User: A loop histidine sits amid tyrosines, an arginine and a partly hydrophobic helix on my target, the mannitol-specific cryptic phosphotransferase enzyme IIA component of Escherichia coli O157:H7. What suits a nanobody at this site?

Target: MRLSDYFPESSISVIHSAKDWQEAIDFSMVSLLDKNYISENYIQAIKDSTINNGPYYILAPGVAMPHARPECGALKTGMSLTLLEQGVYFPGNDEPIKLLIGLSAADADSHIGAIQALSELLCEEEILEQLLTASSEKQLADIISRG

Starting nanobody: QVQLVESGGGLVQAGGSLRLSCAASGRNLLVGAMGWYRQAPGKQRELVAAINSVGITVYGDFVKGRFTISRGNAKNTVYLQMNSLSVEDTAVYYCAALFPFLGGYDEPDPSGVPYWGQGTQVTVSS

Predicted complex (target, then binder):
Amino acid sequence: MRLSDYFPESSISVIHSAKDWQEAIDFSMVSLLDKNYISENYIQAIKDSTINNGPYYILAPGVAMPHARPECGALKTGMSLTLLEQGVYFPGNDEPIKLLIGLSAADADSHIGAIQALSELLCEEEILEQLLTASSEKQLADIISRG
Amino acid sequence: QVQLVESGGGLVQAGGSLRLSCAASGRNLLVGAMGWYRQAPGKQRELVAAINSVGITVYGDFVKGRFTISRGNAKNTVYLQMNSLSVEDTAVYYCAALFPFLGGYDEPDPSGVPYWGQGTQVTVSS
């Protein structure tokens, strides 16, 4: 399965800013919620887990992959991509987060498959920097389609 | 790919200590957590300890404060300090490169581990 196959229509967005990390989570998940990839409980589970355990899903400076366990409300396997032009701070983290890769995986096999597809792209040189410095949804989509 | 190089295993007397280390190399930005699993003969592989990119740790219930996982300055190296070892701790210990775990909901399940080391034997003699 190609990386771009995980991204439903309108799941890639550029947003100027978020009020706080919770709104950033909302922005990262809204397309998956609207397309019934996740339930509302899934979004709340991410926030609760962040409060209780910290932002365990931070991958690299400026980059987070918000997600929760499938039983919290992952209905279909899919991803979203949200770039914040103005980064936002997450609890316990000293670097602002600008890129949010939303993940819903309906089961453990889908979880591994989605992560492996994303990992294959992000292992290429400078891809993360290209994502972080993109200026349009089209630029983001073009990078994702390379995977 | 990620390569995991383990060291520090060996033979130790009960009550003694060992320090395991694991260095990850290779390019994979999604490997934000690292950890240790162990497998005794005839048993399933089980979580010993894991630490994520922001320093959040989880431990297997059997650890009971005896082991401490820590991350090296380079962030691609993890250490497992094992104190008060007993015969029941005898196992092959595997380093794992893990996806970021999801707090208490997503303890690192062995079936979801993308990358394993070759394992190092820890033998505790009584």

Expert: That is target His67, numbering each chain sequentially rather than by an antibody scheme. Every structure and binding verdict here is computed, not measured. Each design is built on and compared with the reference, the best so far.

User: Is Pro100Val/Leu102Pro/Tyr105Asp a stronger binder, a weaker one, or unchanged?

Expert: Essentially unchanged, by prediction. In CDR3, Val100 trades target Tyr57 and Leu59 for Ile115, and Pro102 loses target Tyr56. Asp105 hydrogen-bonds to target Ser49 and, through its backbone, Arg69. The pose shifts, and gains may offset losses.

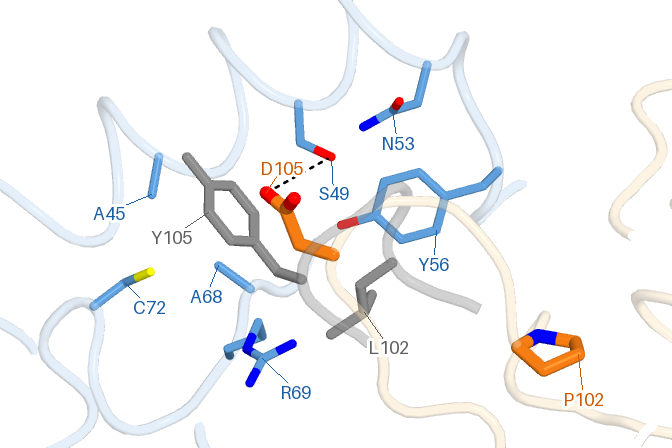
Tyr105Asp and Leu102Pro near target Ser49, Tyr56 and Arg69, with old side chains gray, new ones orange and target residues blue. Dashes in these pictures mark polar contacts in a single prediction; a bond that most other predictions lack is treated as absent in the text.

User: Does Ser53Val/Ile56His/Gly103Tyr favour or disfavour binding?

Expert: Neither, as modelled. Tyr103 in CDR3 reaches target His67 and hydrogen-bonds to His111. In CDR2, His56 bonds to the backbone of target Asn53, but Val53, lacking a hydroxyl, loses the bond to target Ile58.

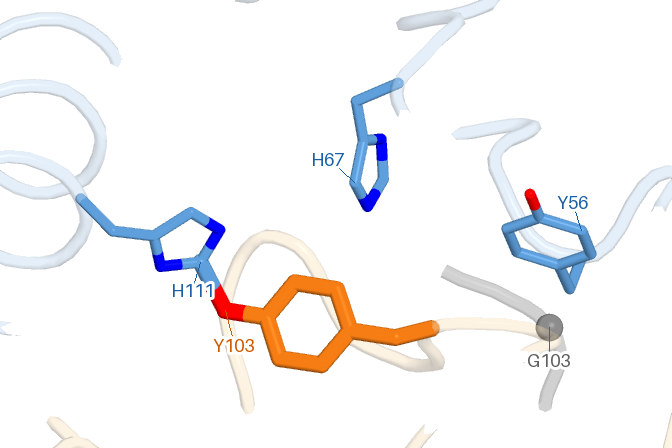
Gly103Tyr with target Tyr56, His67 and His111, the old binder overlaid on the new pose.

User: True or false: Phe101Tyr/Leu102Ile/Asp106Leu/Ser111Trp strengthens binding.

Expert: False; predicted binding is about the same. Of these CDR3 residues, only Leu102 starts with a firm contact, against target Tyr56. The variant has no reliable pose to explain the result.

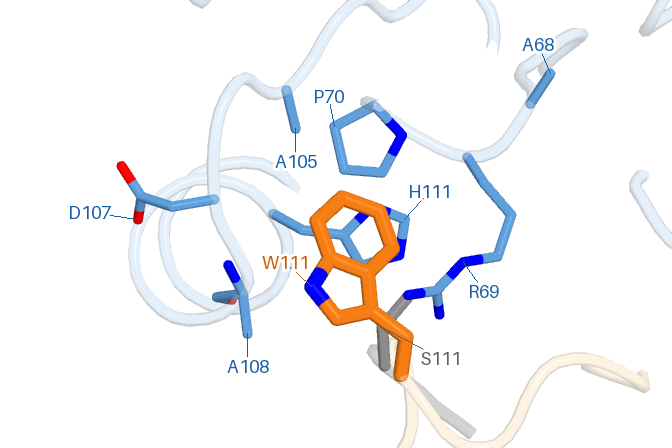
Ser111Trp with target Arg69, Ala108 and His111, the old binder overlaid on the new pose.

User: Is Leu29Ala/Pro100Trp/Gly112Leu/Tyr115Leu likely to gain or lose affinity?

Expert: Neither; affinity is expected to hold. Bulky Trp100 leaves target Tyr57 and Leu59 for Met65, His67 and His111, while Leu112 meets target His111 and Ile112. In the shifted pose, however, binder Phe99 loses target Ile115.

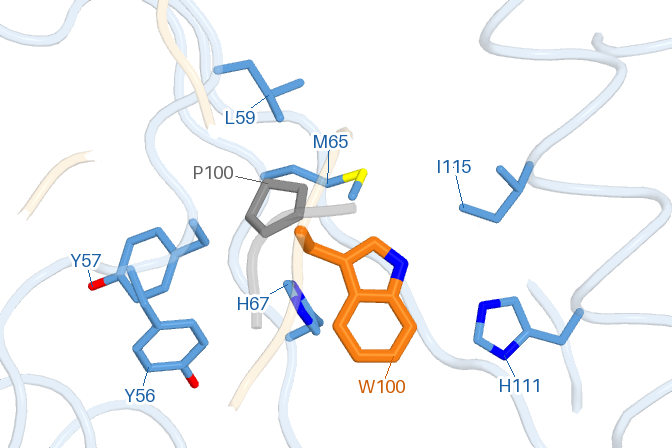
Pro100Trp among target Tyr57, Leu59, Met65, His67 and His111.

User: Where does Arg27Lys/Pro100Leu stand against the reference?

Expert: Level, in the predictions. Originally, Arg27 in CDR1 grazes target Cys123, and Pro100 rests against target Tyr57 and Leu59. Where their replacements sit is uncertain.

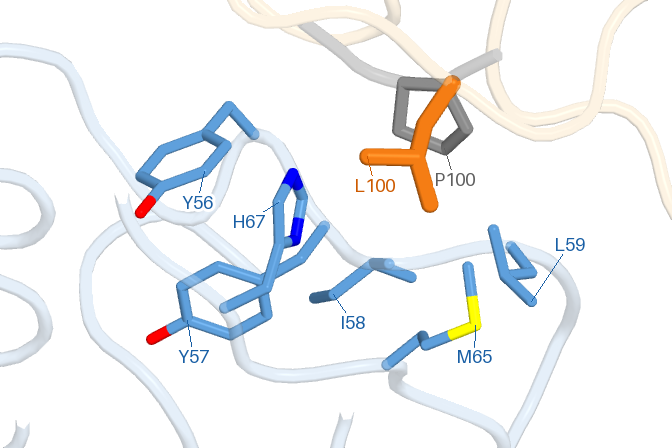
Pro100Leu near target Tyr56, Tyr57 and Leu59.

User: Stronger, weaker or no change for Leu102Phe/Gly103Tyr/Gly104Lys/Ser111Leu?

Expert: No predicted change. Large side chains replace two CDR3 glycines that brush target Asn53, but the modelled placement is too doubtful to reveal new contacts.

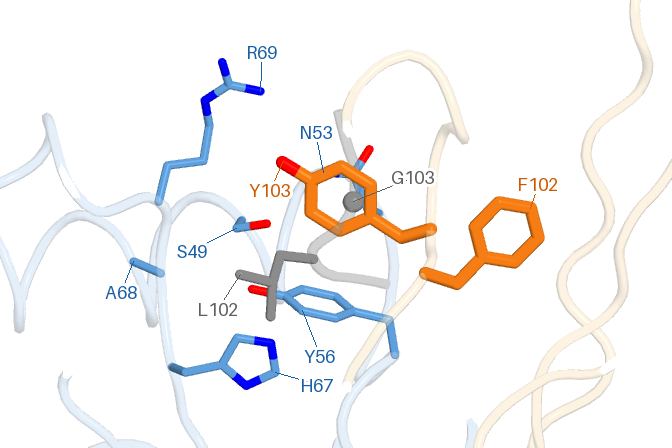
Gly103Tyr and Leu102Phe near target Asn53, Tyr56 and His67.

User: Comment on whether Leu30Phe/Ile56Arg/Phe99Tyr favours binding.

Expert: It has little computed effect either way. Leu30 in CDR1 contacts target Ser119; Phe30 adds target Leu59 and Ile115, with a backbone hydrogen bond to the former. Arg56 and Tyr99 keep their target partners, Asn53 and Ile115. The added contacts bring no evident benefit here.

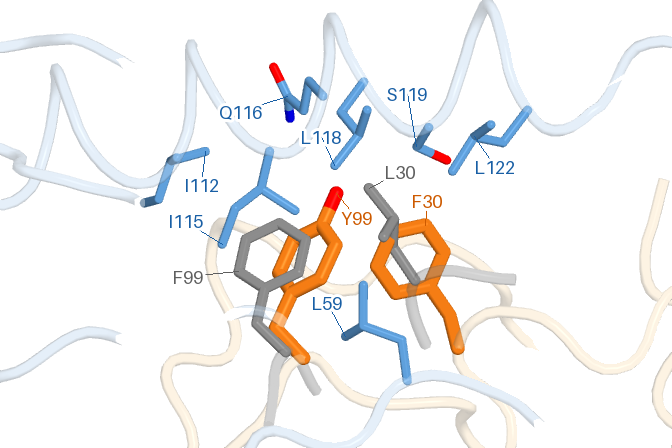
Leu30Phe and Phe99Tyr with target Leu59, Ile115 and Ser119.

User: True or false: Asn28Leu/Phe101Ser improves binding.

Expert: False; modelled binding holds steady. Binder position 28 stays peripheral. Ser101 lies closer to target Tyr56 than the phenylalanine does, and its backbone bonds to target His67, but the rearranged pose fares no better.

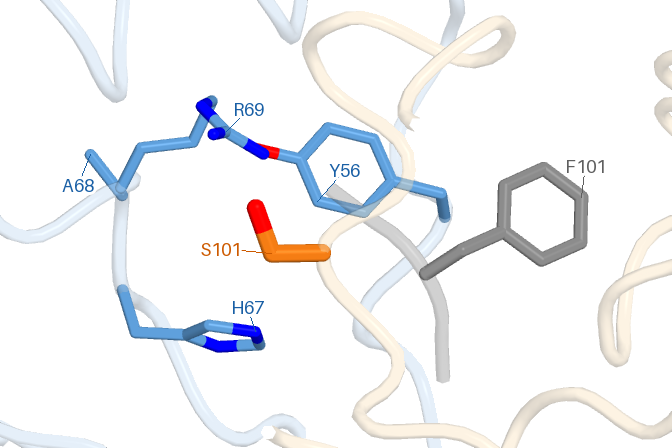
Phe101Ser beside target Tyr56 and His67.

User: Would Leu30Met/Leu102Phe gain or lose affinity?

Expert: It probably loses predicted affinity. The leucines being replaced touch target Ser119 and Tyr56, respectively. Without a trustworthy new pose, the cause stays open.

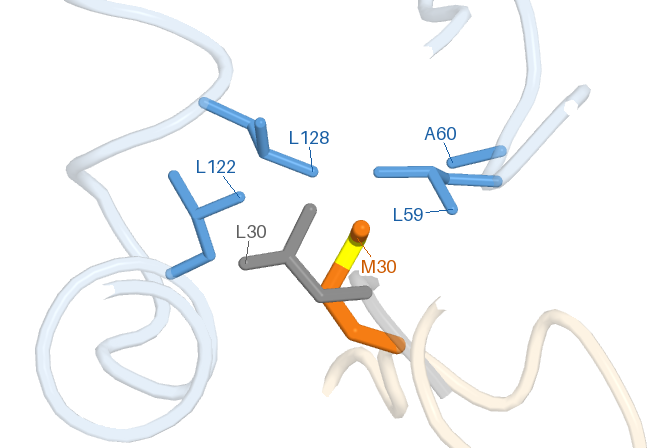
Leu30Met with target Leu59, Leu122 and Leu128, the old binder overlaid on the new pose.

User: How does Leu30Phe/Ile56Arg/Phe99Tyr/Leu102Ala compare with the reference?

Expert: Far ahead in predicted binding, and it becomes the reference. Phe30 reaches beyond target Ser119 into a hydrophobic patch of Leu59, Ile115, Leu118 and Leu122, well suited to an aromatic ring. Arg56 adds a hydrogen bond to the backbone of target Asn52, while Tyr99 and Ala102 retain target Ile115 and Tyr56.

Only Leu102Ala separates this from the earlier level design with Phe30, so it makes the difference in this background. Plausibly, the smaller side chain lets the nanobody resettle and seat that ring more fully.

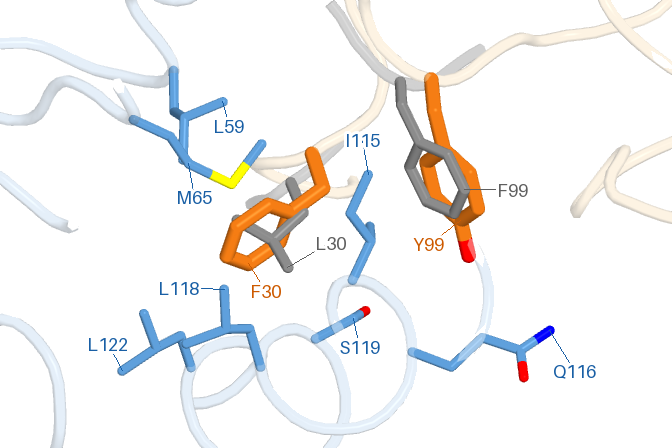
Leu30Phe and Phe99Tyr with target Leu59, Ile115, Leu118 and Leu122.

User: Sort Ser53Asn/Val113Ile: stronger, weaker or unchanged?

Expert: Weaker, by prediction. Binder Ser53 now only skims target Tyr56; asparagine presses against it and bonds to the target backbone at Pro55 and Ile58. Neighbouring binder Val54 loses that tyrosine, which may outweigh the new bonds. Binder position 113 makes no lasting contact either way, though it could affect CDR3's shape.

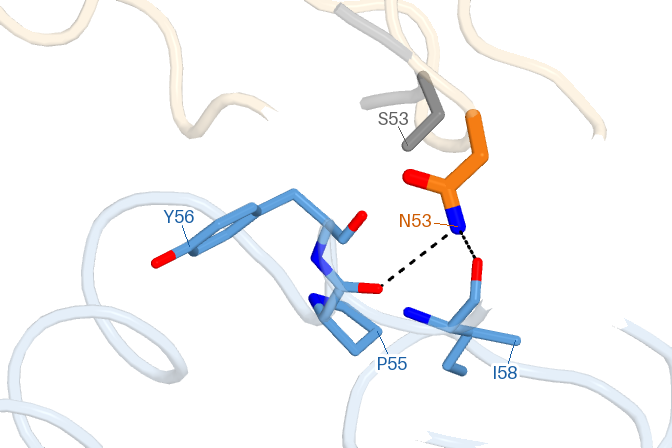
Ser53Asn beside target Pro55, Tyr56 and Ile58.

User: Does Leu29Phe/Tyr105Asn/Asp106Glu help or hinder binding?

Expert: Neither, as computed. Phe29 gives up faint hydrophobic contacts, and Asn105 loses a backbone bond to target Arg69. Glu106 still touches that arginine but lacks aspartate's salt bridge, suggesting the bridge is dispensable.

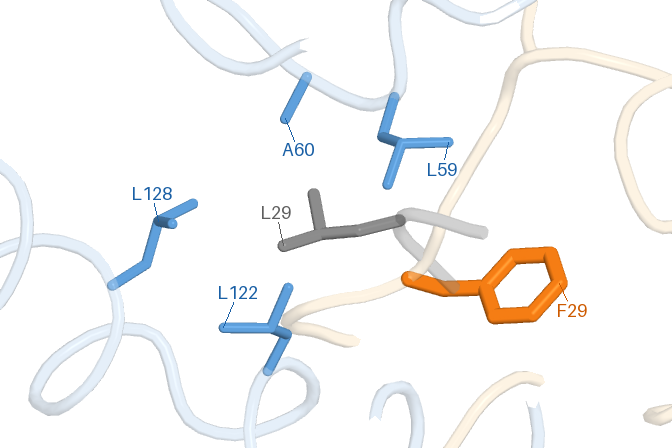
Leu29Phe near target Leu59, Ala60, Leu122 and Leu128.

User: True or false: Asn28Ser/Phe30Ile/Arg56Leu tightens binding.

Expert: False; predicted binding is far weaker. Ser28 loses the hydrogen bond to target Ser119, Ile30 no longer reaches target Leu122, and nonpolar Leu56 drops the bond to target Asn52. Each substitution removes something, so none can take the blame alone.

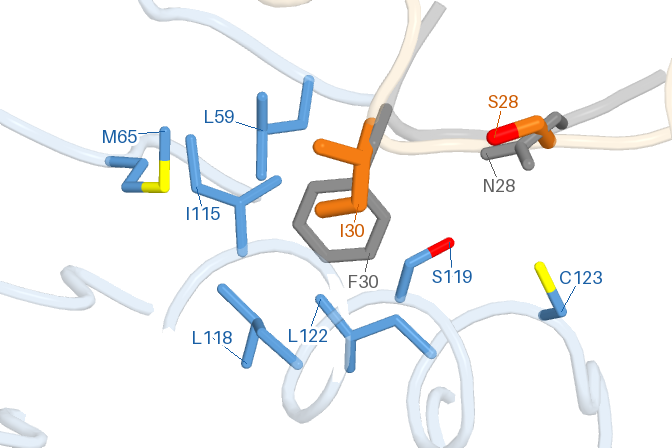
Phe30Ile and Asn28Ser with target Leu59, Ser119 and Leu122.

User: Assess whether Phe30Leu/Phe101Ser/Tyr105Arg gains or loses affinity.

Expert: A large loss is expected. Leu30 still covers the hydrophobic patch, and Ser101 gains a backbone bond to target His67. But Arg105 brings positive charge beside target Arg69, and binder Val54, Pro100 and Ala102 all lose target Tyr56. Repulsion and loosened packing are both plausible causes.

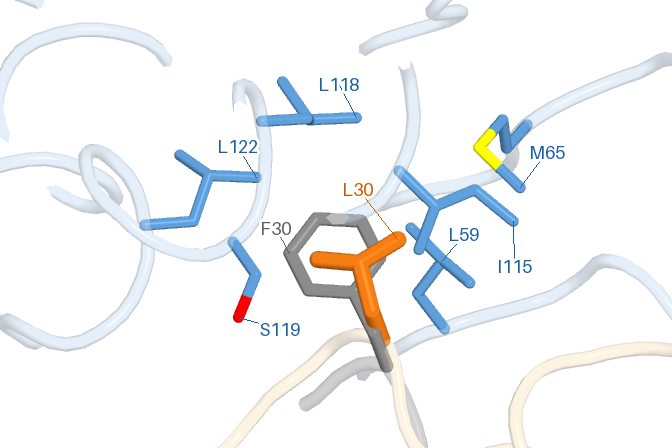
Phe30Leu among target Leu59, Met65, Ile115 and Leu122.

User: Where does Asn52Asp/Gly104Ile/Tyr105Arg/Asp106Arg stand?

Expert: Far behind the reference, as modelled. Arginines replace Tyr105 and Asp106, which engage target Arg69 through a backbone bond and a salt bridge. Repulsion is a reasonable guess, but there is no dependable pose to check it against.

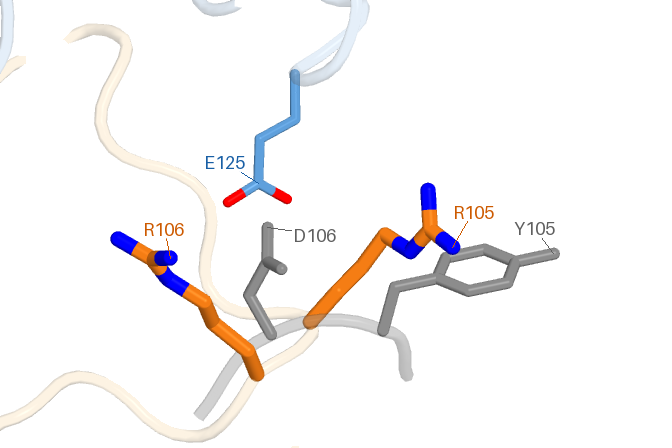
Asp106Arg and Tyr105Arg with target Glu125, the old binder overlaid on the new pose.

User: Is Gly32Thr/Ser53Asn/Gly112Asn stronger, weaker or the same?

Expert: Much stronger by prediction, making it the new reference. Where the glycines offer little, Thr32 in CDR1 meets target Leu59 and Asn112 in CDR3 meets target Ile112. Binder Asn53 lies against target Tyr56, its amide bonding to the backbone there and at Ile58. Since Ser53Asn also appears in a losing design, its value may depend on its companions.

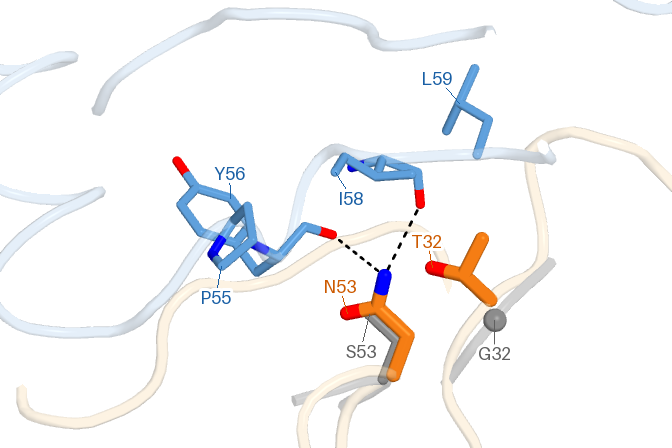
Ser53Asn and Gly32Thr with target Tyr56, Ile58 and Leu59.

User: Does Met34Leu/Phe101Ser/Asp106Phe favour binding?

Expert: It strongly disfavours predicted binding. Phe106 forfeits the salt bridge and all steady contact with target Arg69. Ser101 gains a backbone bond to target His67, but the pose moves, parting binder Thr32 and Asn53 from target Leu59 and Tyr56. Position 34 in CDR1 stays off the interface, so any effect there is presumably indirect.

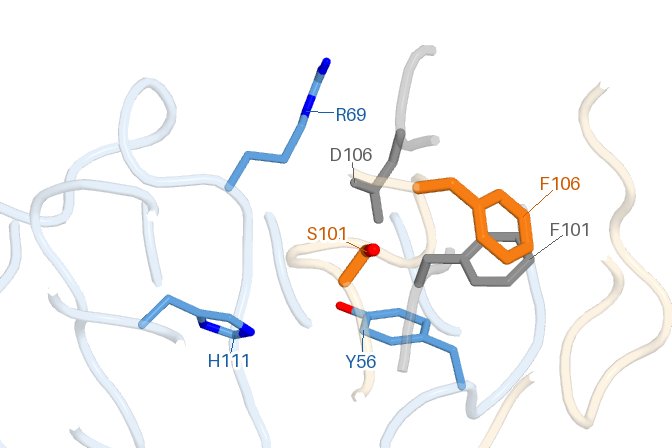
Phe101Ser and Asp106Phe with target Tyr56, Arg69 and His111.

User: True or false: Pro100Val/Phe101Ser strengthens binding.

Expert: True; computed binding improves slightly, and this becomes the reference. Val100 exchanges target Tyr56 for Leu59 and makes a backbone bond to target His111. Ser101, like the phenylalanine, makes only glancing contact, while the backbone of binder Ala102 bonds to target His67. Lost packing at binder Thr32 and Asp106 may limit the gain.

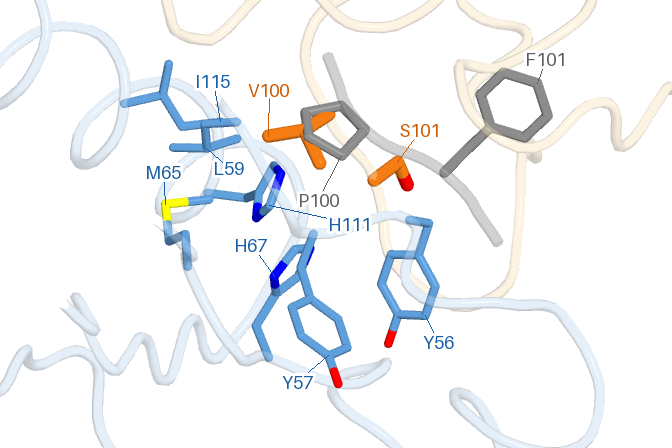
Pro100Val and Phe101Ser with target Tyr56, Leu59, His67 and His111.

User: Is Val100Pro/Gly103Asp/Pro114Val likely to gain or lose affinity?

Expert: It is predicted to lose a great deal. Pro100 keeps the bond to target His111 but swaps Leu59 for Ile115. Asp103 gains a salt bridge to target Arg69, and binder position 114 remains out of contact. Moving prolines may reshape CDR3: the pose shifts, and binder Leu29 and Asn53 lose target Leu59 and Tyr56.

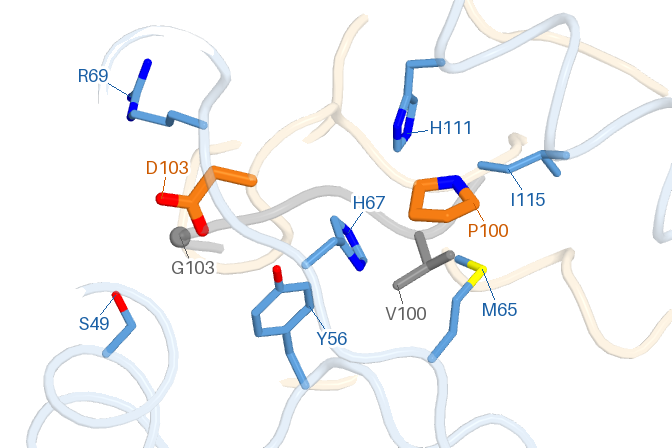
Val100Pro and Gly103Asp with target Arg69, His111 and Ile115.

User: Which design is best overall?

Expert: The one that adds Pro100Val/Phe101Ser to the retained Leu30Phe/Ile56Arg/Phe99Tyr/Leu102Ala and Gly32Thr/Ser53Asn/Gly112Asn. Its predicted binding is far better than the starting nanobody's, and its interface is confidently modelled.

Final sequence: QVQLVESGGGLVQAGGSLRLSCAASGRNLFVTAMGWYRQAPGKQRELVAAINNVGRTVYGDFVKGRFTISRGNAKNTVYLQMNSLSVEDTAVYYCAALYVSAGGYDEPDPSNVPYWGQGTQVTVSS

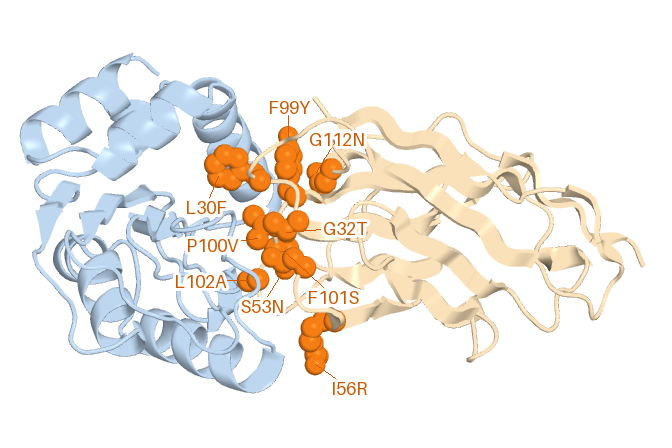
The final complex, with the target pale blue, the binder pale orange and side chains that differ from the start as orange spheres.

User: What does this target want from a binder?

Expert: The predictions favour hydrophobic cover for target Leu59, Met65 and the helix face from Ile112 to Leu122. Binder Phe30 supplies much of it, helped by aliphatic Leu29 and Val100, aromatic Tyr99 and, at the edge, Asn112. They also favour a small residue at binder position 102, where alanine fits against target Tyr56, His67, Ala68 and Arg69.

Around that core, the favoured design uses amides: binder Asn28 bonds to target Ser119, and binder Asn53 to the target backbone at Tyr56 and Ile58. Binder Val54 covers target Pro55 and Tyr56, while the CDR3 backbone engages target His67 and His111.

The predictions argue against arginine at binder positions 105 and 106 near target Arg69, against trimming binder Asn28, Phe30 and Arg56 together, and against gaining polar bonds at the cost of the CDR2 contacts with target Tyr56. Because the substitutions come in groups, these preferences are best supported as combinations.